# A nanobody against a GIY-YIG nuclease family protein

A tryptophan projects from a helix of the target, a GIY-YIG nuclease family protein from Sphingomonadales, with glutamates and arginines around it. The binder is a 119-residue nanobody modelled against this surface.

Target sequence: MEKGGWVYIMANRYRGGMYVGVSADLIRRVHRHRTGEGSAHVAERDKTMLVYAERHEEIEQAIVREKRIKRWRREWKFALIEEENPDWRDLWEVWFSKE

Starting nanobody: EVQLVESGGGVVQPGGSLRLSCAASGFTISDYAMYWYRQAAGIERELIASILRRGSIRYVDSVKGRFTISRDNSENTMYLQMNSLRAEDTGLYYCAAVNIWGVPVDEYWGQGTLVTVSS

Modelled complex:
């Protein structure tokens, strides 16, 4: 079992609706967001692009961070995403794109 | 003491230009995302331009092509060049500096500089 955790942001479009989450297994959690499988929350289902992710050595650190980011103003979340991903590319496609 | 001080506001005719300055003291702007907001009478404050630590720039659609945000880290100052000014650009212009990467988040605001566009 991994000790760490991930804080991530899903979006439905460039500077659109966002969902901030935390997970010990980022790939599994993002896959569920993208497919809508098992999701009871309509607001989560339309946010299928992974636009931001950060790893923390301890899951508790990730949980605290996620709670803080959820309360941030939209422009602060934009700044967080755009420092490394200014075009809001879907990081899932980057990770699984073929050569 | 931490301060942001706006300057460069004034009265200008439609089609004219102004250059606003936002001078920082007590902190180094290179570590901050920097923003310009404006507020017209009876309207909520509106974010109009941003420049991130690594230089990524964004504008609200109503000012694209007319306004240019920039920063000079050596002078610890951010600027807003405003061209082709219109009556609807009239308002109080504020700068803000935010370090979202700190714990807690640092946020500083200026007191504003007035821009009036009238014929």
């Amino acid at each position: 079992m991994e000790k760490g955790g991930w804080v991530y942001i899903m979006a439905n479009r460039y500077r659109g609706g966002m969902y901030v989450g935390v997970s010990a297994d980022l790939i599994r959690r993002v896959h569920r967001h993208r497919t809508g499988e098992g999701s009871a929350h309509v607001a989560e289902r339309d946010k299928t692009m992974l636009v931001y992710a950060e790893r923390h050595e301890e899951i508790e650190q990730a949980i605290v961070r996620e709670k803080r980011i959820k309360r941030w103003r939209r422009e602060w979340k934009f700044a967080l995403i755009e420092e490394e991903n200014p075009d809001w590319r879907d990081l899932w496609e980057v990770w699984f794109s073929k050569e | 003491e931490v301060q942001l001080v706006e300057s460069g506001g004034g009265v200008v005719q439609p089609g004219g230009s102004l250059r606003l300055s936002c001078a920082a003291s007590g902190f180094t702007i290179s570590d901050y995302a920097m923003y310009w907001y404006r507020q017209a009478a009876g309207i909520e404050r509106e974010l109009i331009a941003s420049i991130l630590r690594r230089g990524s720039i964004r504008y609200v659609d109503s000012v694209k092509g007319r306004f240019t945000i920039s920063r000079d880290n050596s002078e610890n100052t951010m600027y807003l060049q405003m061209n082709s000014l219109r009556a609807e650009d009239t308002g109080l212009y504020y700068c803000a500096a935010v370090n979202i990467w700190g714990v807690p988040v640092d946020e500083y605001w200026g007191q504003g500089t007035l821009v009036t566009v009238s014929s």

All structures and outcomes here are computed predictions, untested by experiment. Residues are numbered sequentially along each chain, not by an antibody scheme. Each variant is made from the working design, the best nanobody up to that point, and compared with it.

## The charged contacts of CDR2 and CDR3

Val103 in the nanobody's CDR3 only grazes the target's Arg68. Is the nanobody predicted to be a worse binder after V103D? No, it is predicted to bind better. Asp103 forms a salt bridge with that arginine, which probably turns a marginal contact into a useful charge pair. The change enters the working design.

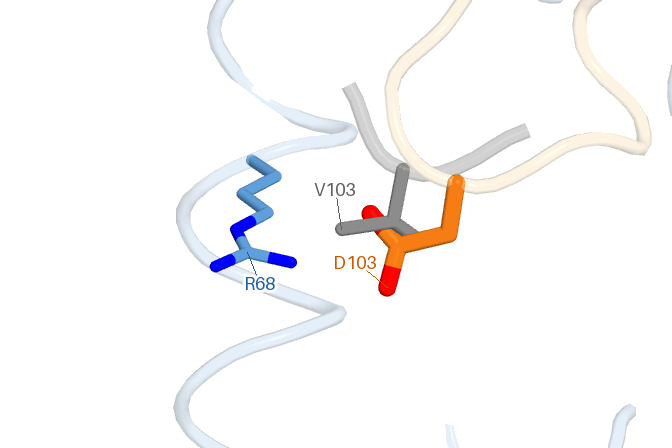
V103D is shown beside the target's Arg68, with the old side chain in gray, the new one in orange and the target residue in blue. Here and below, any dashes link polar atoms that lie close in one sampled model; the text goes by what most predictions agree on, which may be fewer bonds.

In CDR2, Arg54 forms salt bridges with the target's Glu83 and Glu84, while Arg58 lies against the target's like-charged Arg15. Is a variant with R54G and R58H predicted to bind more strongly? No, it appears comparable, and neither change is kept. Gly54 makes no lasting contact, but His58 gains a hydrogen bond to Arg15. A loss at one position may offset a gain at the other.

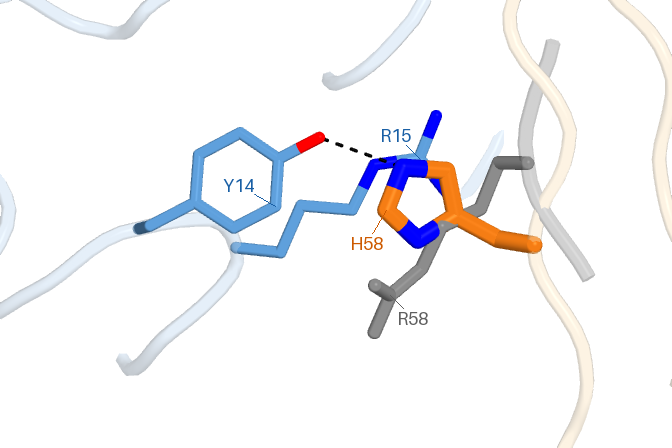
R58H is shown with the target's Tyr14 and Arg15.

The nanobody's Arg53 and Arg54 both pair with the target's Glu83. If R53N and R54G are introduced together, is binding predicted to drop? Yes, sharply. The nanobody can no longer be placed on the target with confidence. Removing both positive charges probably leaves the acidic end of the helix without a partner.

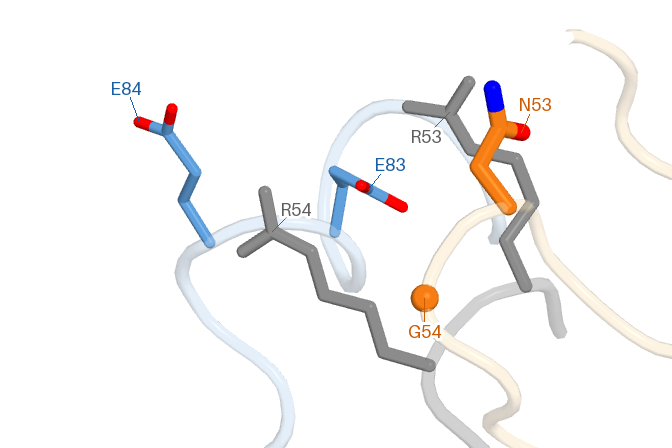
R53N and R54G are shown with the target's Glu83 and Glu84.

In CDR3, Asp103 pairs with the target's Arg68, and Glu107 rests on the target's Trp76. Are D103E and E107K together good or bad for predicted binding? Very bad, and no reliable bound arrangement emerges. Lysine may be repelled by the target's nearby Arg73, though the longer acid at position 103 could share the blame.

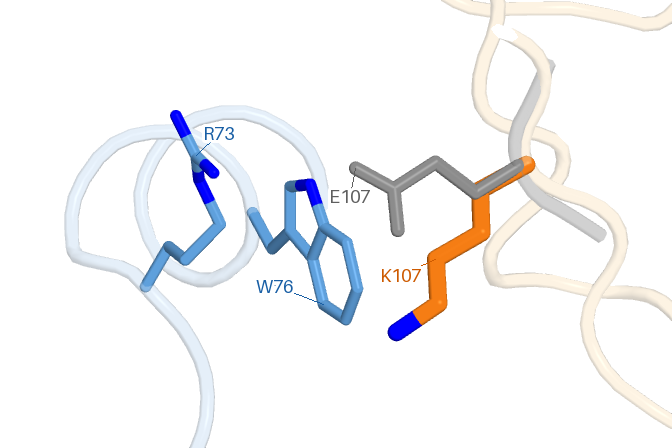
E107K is shown with the target's Arg73 and Trp76, with the variant laid onto the earlier design's pose.

Besides its two salt bridges, the nanobody's Arg54 makes a hydrogen bond to the backbone of the target's Glu83. Does R54H give a better, worse or equivalent predicted binder? A worse one. His54 merely lies against the target's Glu82. A shorter, mostly neutral side chain plausibly suits this acidic patch less well, although the level result for R54G with R58H suggests that the arginine can be spared in some settings.

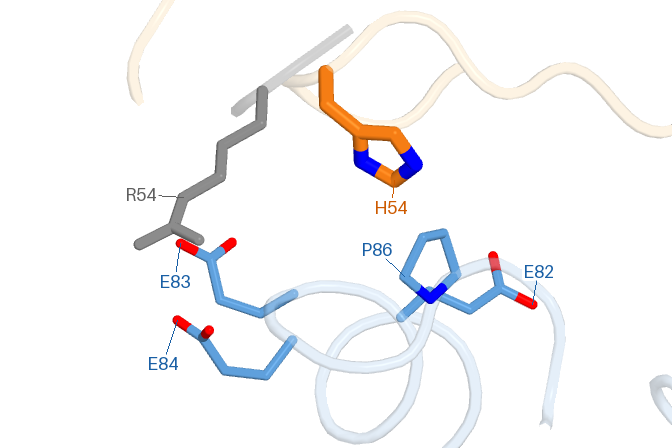
R54H is shown with the target's Glu82, Glu83, Glu84 and Pro86.

The nanobody's Arg53 pairs with the target's Glu83, and its Ser56 just brushes the target's Glu82 and Pro86. Is binding expected to be worse after R53Q and S56R? Yes, far worse, with no dependable model of the complex. The lost salt bridge is a likely cause, and an arginine added elsewhere in the loop does not appear to replace it.

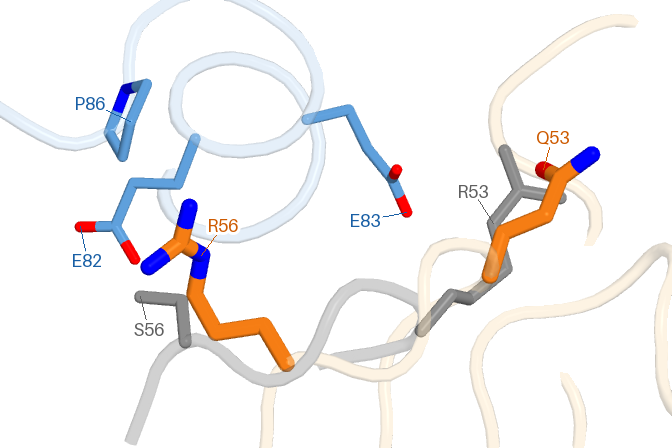
R53Q and S56R are shown with the target's Glu82, Glu83 and Pro86.

The nanobody's Glu107 lies on the target's Trp76, near Arg73. Is the E107N variant predicted to bind more strongly? No, it appears to bind more weakly. Asn107 still touches Trp76, but contacts shift elsewhere: the nanobody's Val105 leaves that ring as its Tyr35 reaches it. Losing a negative charge near an arginine may explain the decline.

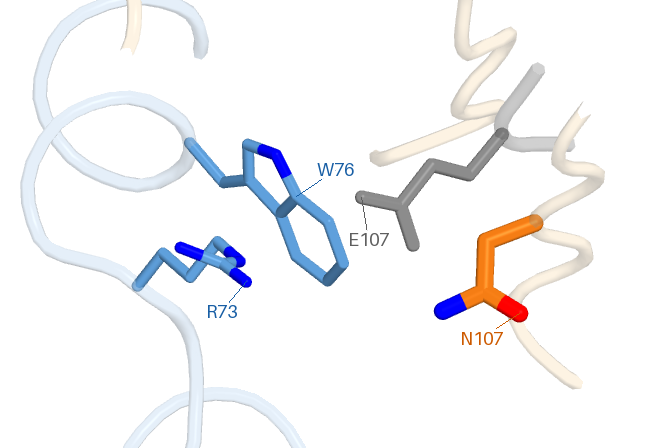
E107N is shown with the target's Arg73 and Trp76.

Suppose R53W alone replaces the arginine that pairs with the target's Glu83. Is binding predicted to fall? Yes, steeply, and the nanobody's placement becomes uncertain. Tryptophan is bulky and cannot form a salt bridge. Asparagine and glutamine here also accompany large losses, so the missing positive charge is the simplest shared explanation.

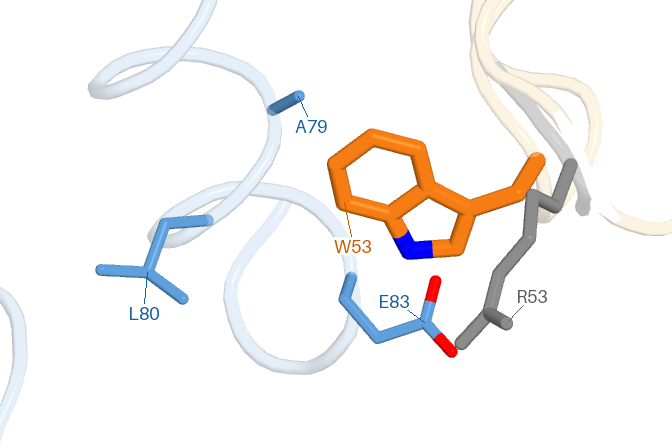
R53W is shown with the target's Ala79, Leu80 and Glu83, with the variant laid onto the earlier design's pose.

## The margins of the site

Ser50 in CDR2 makes only glancing contact with the target's Arg15. Is S50T good or bad for predicted binding? Neither, so serine stays. Thr50 has no persistent contact with the target, and despite some shifts elsewhere, its extra methyl group seems to matter little.

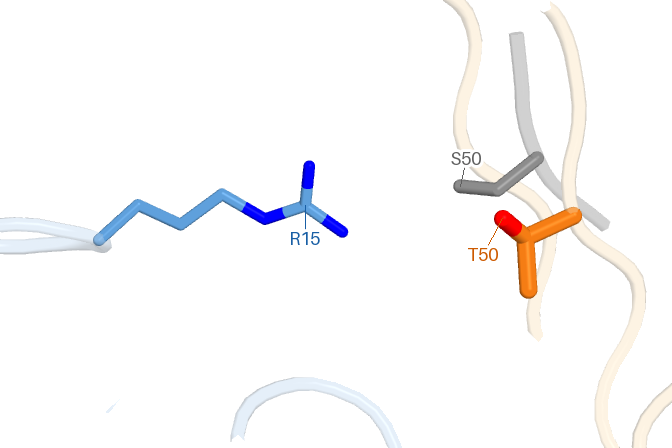
S50T is shown with the target's Arg15.

The nanobody's Asp103 holds a salt bridge to the target's Arg68. Is the D103W variant expected to be a better, worse or equivalent binder? A worse binder. Trp103 settles against the target's Arg65, the salt bridge disappears, and several other contacts rearrange. Aspartate outperforms both valine and tryptophan here, which suggests that charge matters more than hydrophobic bulk.

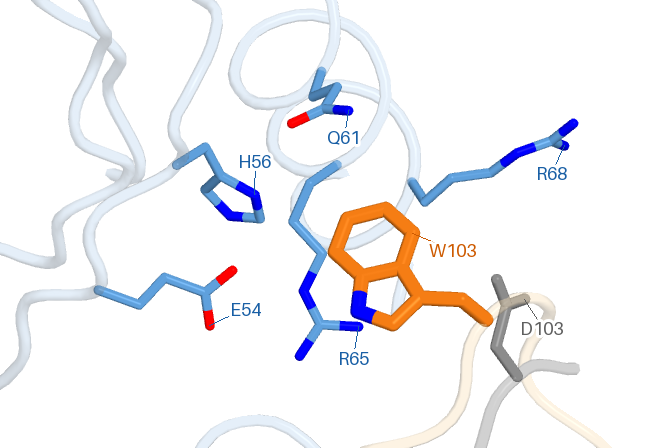
D103W is shown with the target's Glu54, His56, Gln61, Arg65 and Arg68.

## The hydrophobic patch and its flanks

Ile100 in CDR3 nestles among the target's Trp72, Trp76, Ala79 and Leu80. Is the nanobody predicted to bind worse after I100F? Yes, much worse. No trustworthy pose is available to show why, but a rigid aromatic ring may be too large for this space.

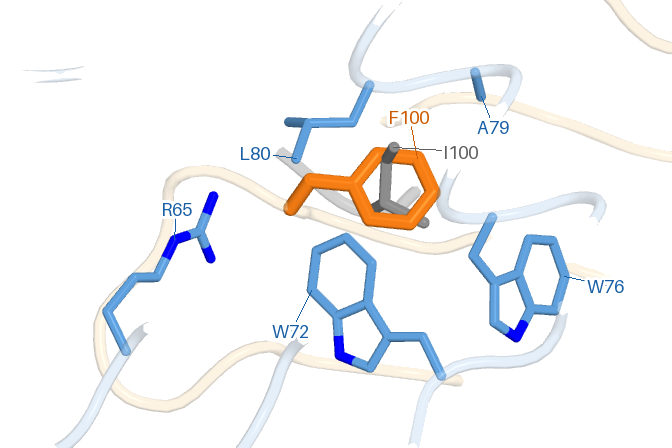
I100F is shown with the target's Arg65, Trp72, Trp76, Ala79 and Leu80.

The nanobody's Ile100 occupies that hydrophobic patch, while its Ser56 skims the target's Glu82 and Pro86. Is a variant with S56V and I100L predicted to bind more strongly? Yes, it appears to, and both changes join the working design. Val56 rests against Pro86. Leu100 keeps contact with the target's Trp72, Trp76 and Ala79, and its backbone forms a hydrogen bond to the target's Arg65. A better nonpolar fit at either position could be responsible, so neither change takes the credit alone.

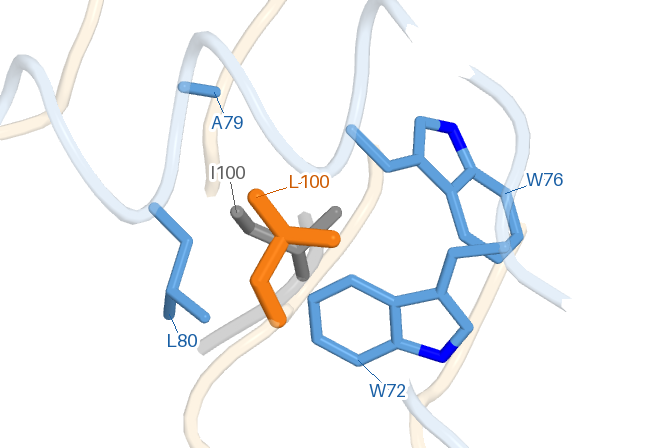
I100L is shown with the target's Trp72, Trp76, Ala79 and Leu80.

The nanobody's Arg58, still close to the target's Arg15, now makes a salt bridge to the target's Glu82 and a hydrogen bond to its Pro86 backbone. If R58Q is introduced, is binding predicted to drop? Yes, by a large margin. Gln58 retains only the packing against Arg15. The nanobody's Val56 also loses Pro86, and its Glu107 loses a salt bridge to the target's Arg73. The polar links at position 58 may help seat the whole nanobody, and removing the repulsion seems not to make up for them.

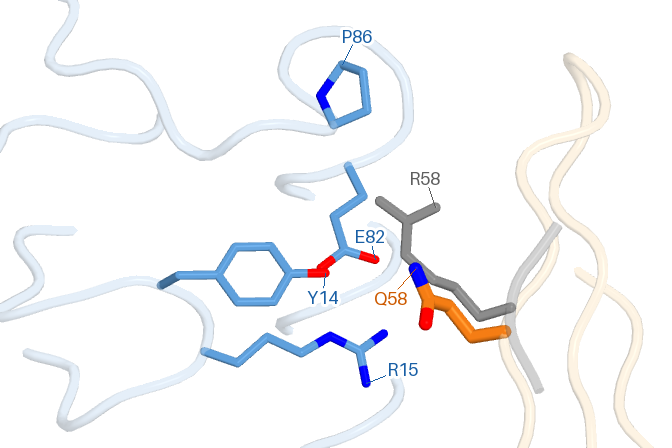
R58Q is shown with the target's Tyr14, Arg15, Glu82 and Pro86.

Ala33 in CDR1 has no consistent contact with the target. Is A33V good or bad for predicted binding? Good, and it is carried forward. Val33 reaches the target's Ala79. The nanobody's Tyr35 gains contact with the target's Trp76 and a hydrogen bond to the target's Glu75 backbone, while Leu100 in CDR3 meets the target's Leu80. The larger side chain probably fills a small gap against the helix.

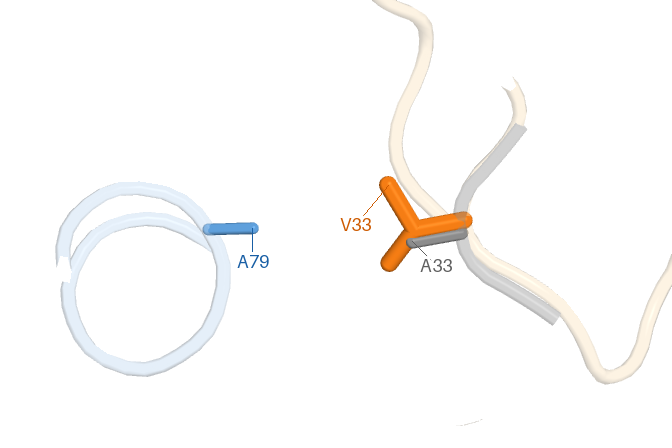
A33V is shown with the target's Ala79.

In this working design, Glu107 pairs with the target's Arg73 as well as lying on Trp76. Does E107N now give a better, worse or equivalent predicted binder? A worse one again. Asn107 keeps the tryptophan contact but loses the salt bridge, and the nanobody's Val56 slips off the target's Pro86. The same result in two backgrounds points to the value of the negative charge.

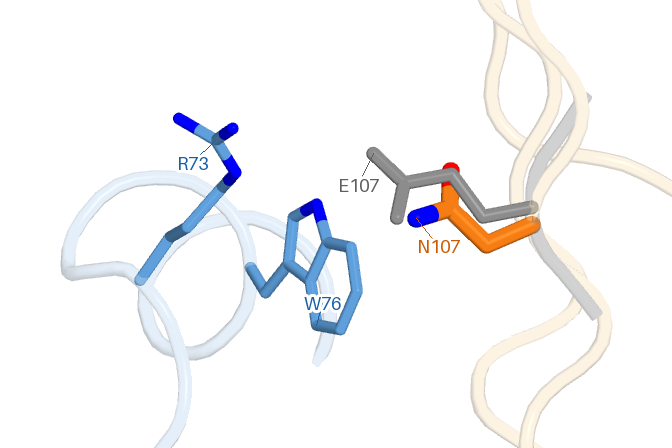
E107N is shown beside the target's Arg73 and Trp76.

In CDR2, Leu52 touches the target's Ala79, Glu82 and Glu83, and Arg58 contacts the target's Tyr14, Arg15, Glu82 and Pro86. Is binding expected to be worse after L52T and R58N? No, it is about the same, and the working design stands. Thr52 touches only Ala79, while Asn58 makes hydrogen bonds to Tyr14, Arg15 and Glu82. Like histidine, and unlike glutamine, asparagine finds polar partners that may stand in for those of arginine, though the accompanying changes cloud the comparison.

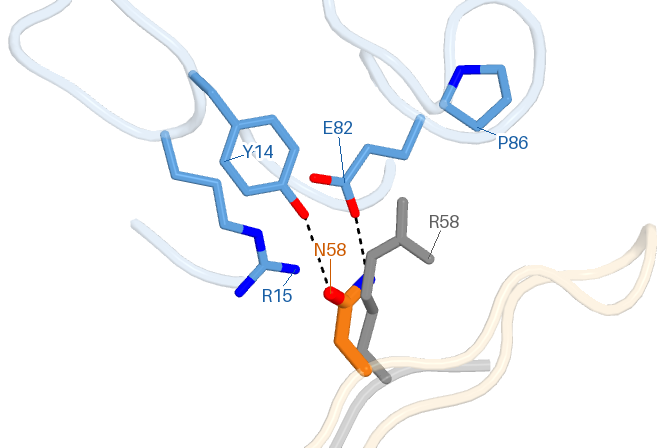
R58N is shown with the target's Tyr14, Arg15, Glu82 and Pro86.

Val98 in CDR3 sits against the target's Trp76. Is the V98D variant predicted to bind more strongly? No, it appears to bind far more weakly, and the complex cannot be modelled with confidence. Burying a carboxylate against the tryptophan would probably strip away its water without supplying a charged partner.

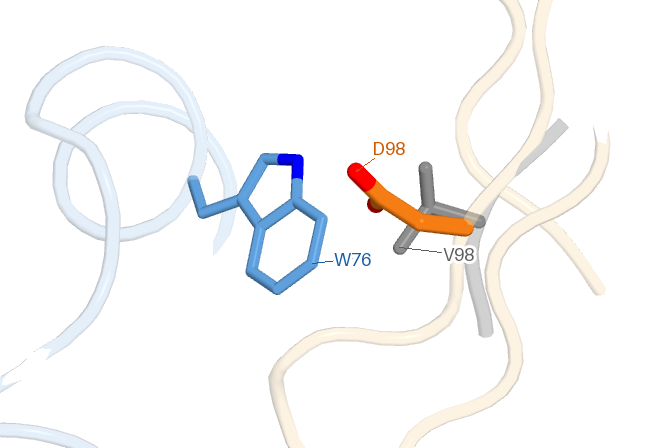
V98D is shown with the target's Trp76, with the variant laid onto the earlier design's pose.

## The whole interface

The best design carries A33V, S56V, I100L and V103D. It is predicted to bind far better than the starting nanobody, with moderate confidence in the modelled interface.

Final sequence: EVQLVESGGGVVQPGGSLRLSCAASGFTISDYVMYWYRQAAGIERELIASILRRGVIRYVDSVKGRFTISRDNSENTMYLQMNSLRAEDTGLYYCAAVNLWGDPVDEYWGQGTLVTVSS

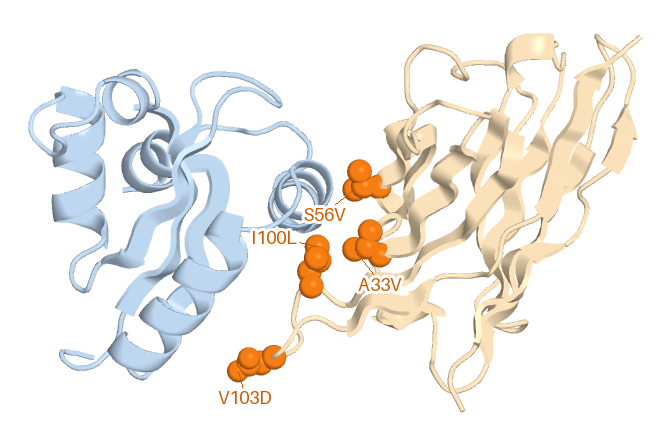
The whole final complex is shown with the target in pale blue, the nanobody in pale orange and the side chains that differ from the start as orange spheres.

The predictions favor a binder that covers the target's Trp72, Trp76, Ala79 and Leu80 with medium-sized aliphatic side chains, here the nanobody's Val33, Val98, Leu100 and Val105, supported by its Tyr35. The nanobody's Val56 adds a nonpolar contact with the target's Pro86.

Around that core they favor complementary charges: the binder's Arg53 and Arg54 facing the target's Glu83 and Glu84, and its Asp103 and Glu107 facing the target's Arg68 and Arg73. Binder position 58 appears to need a side chain that makes polar links near the target's Arg15 and Glu82. In the binder, the predictions argue against phenylalanine at 100, an acid at 98, glutamine at 58, histidine at 54, and giving up the charge at 53, 103 or 107.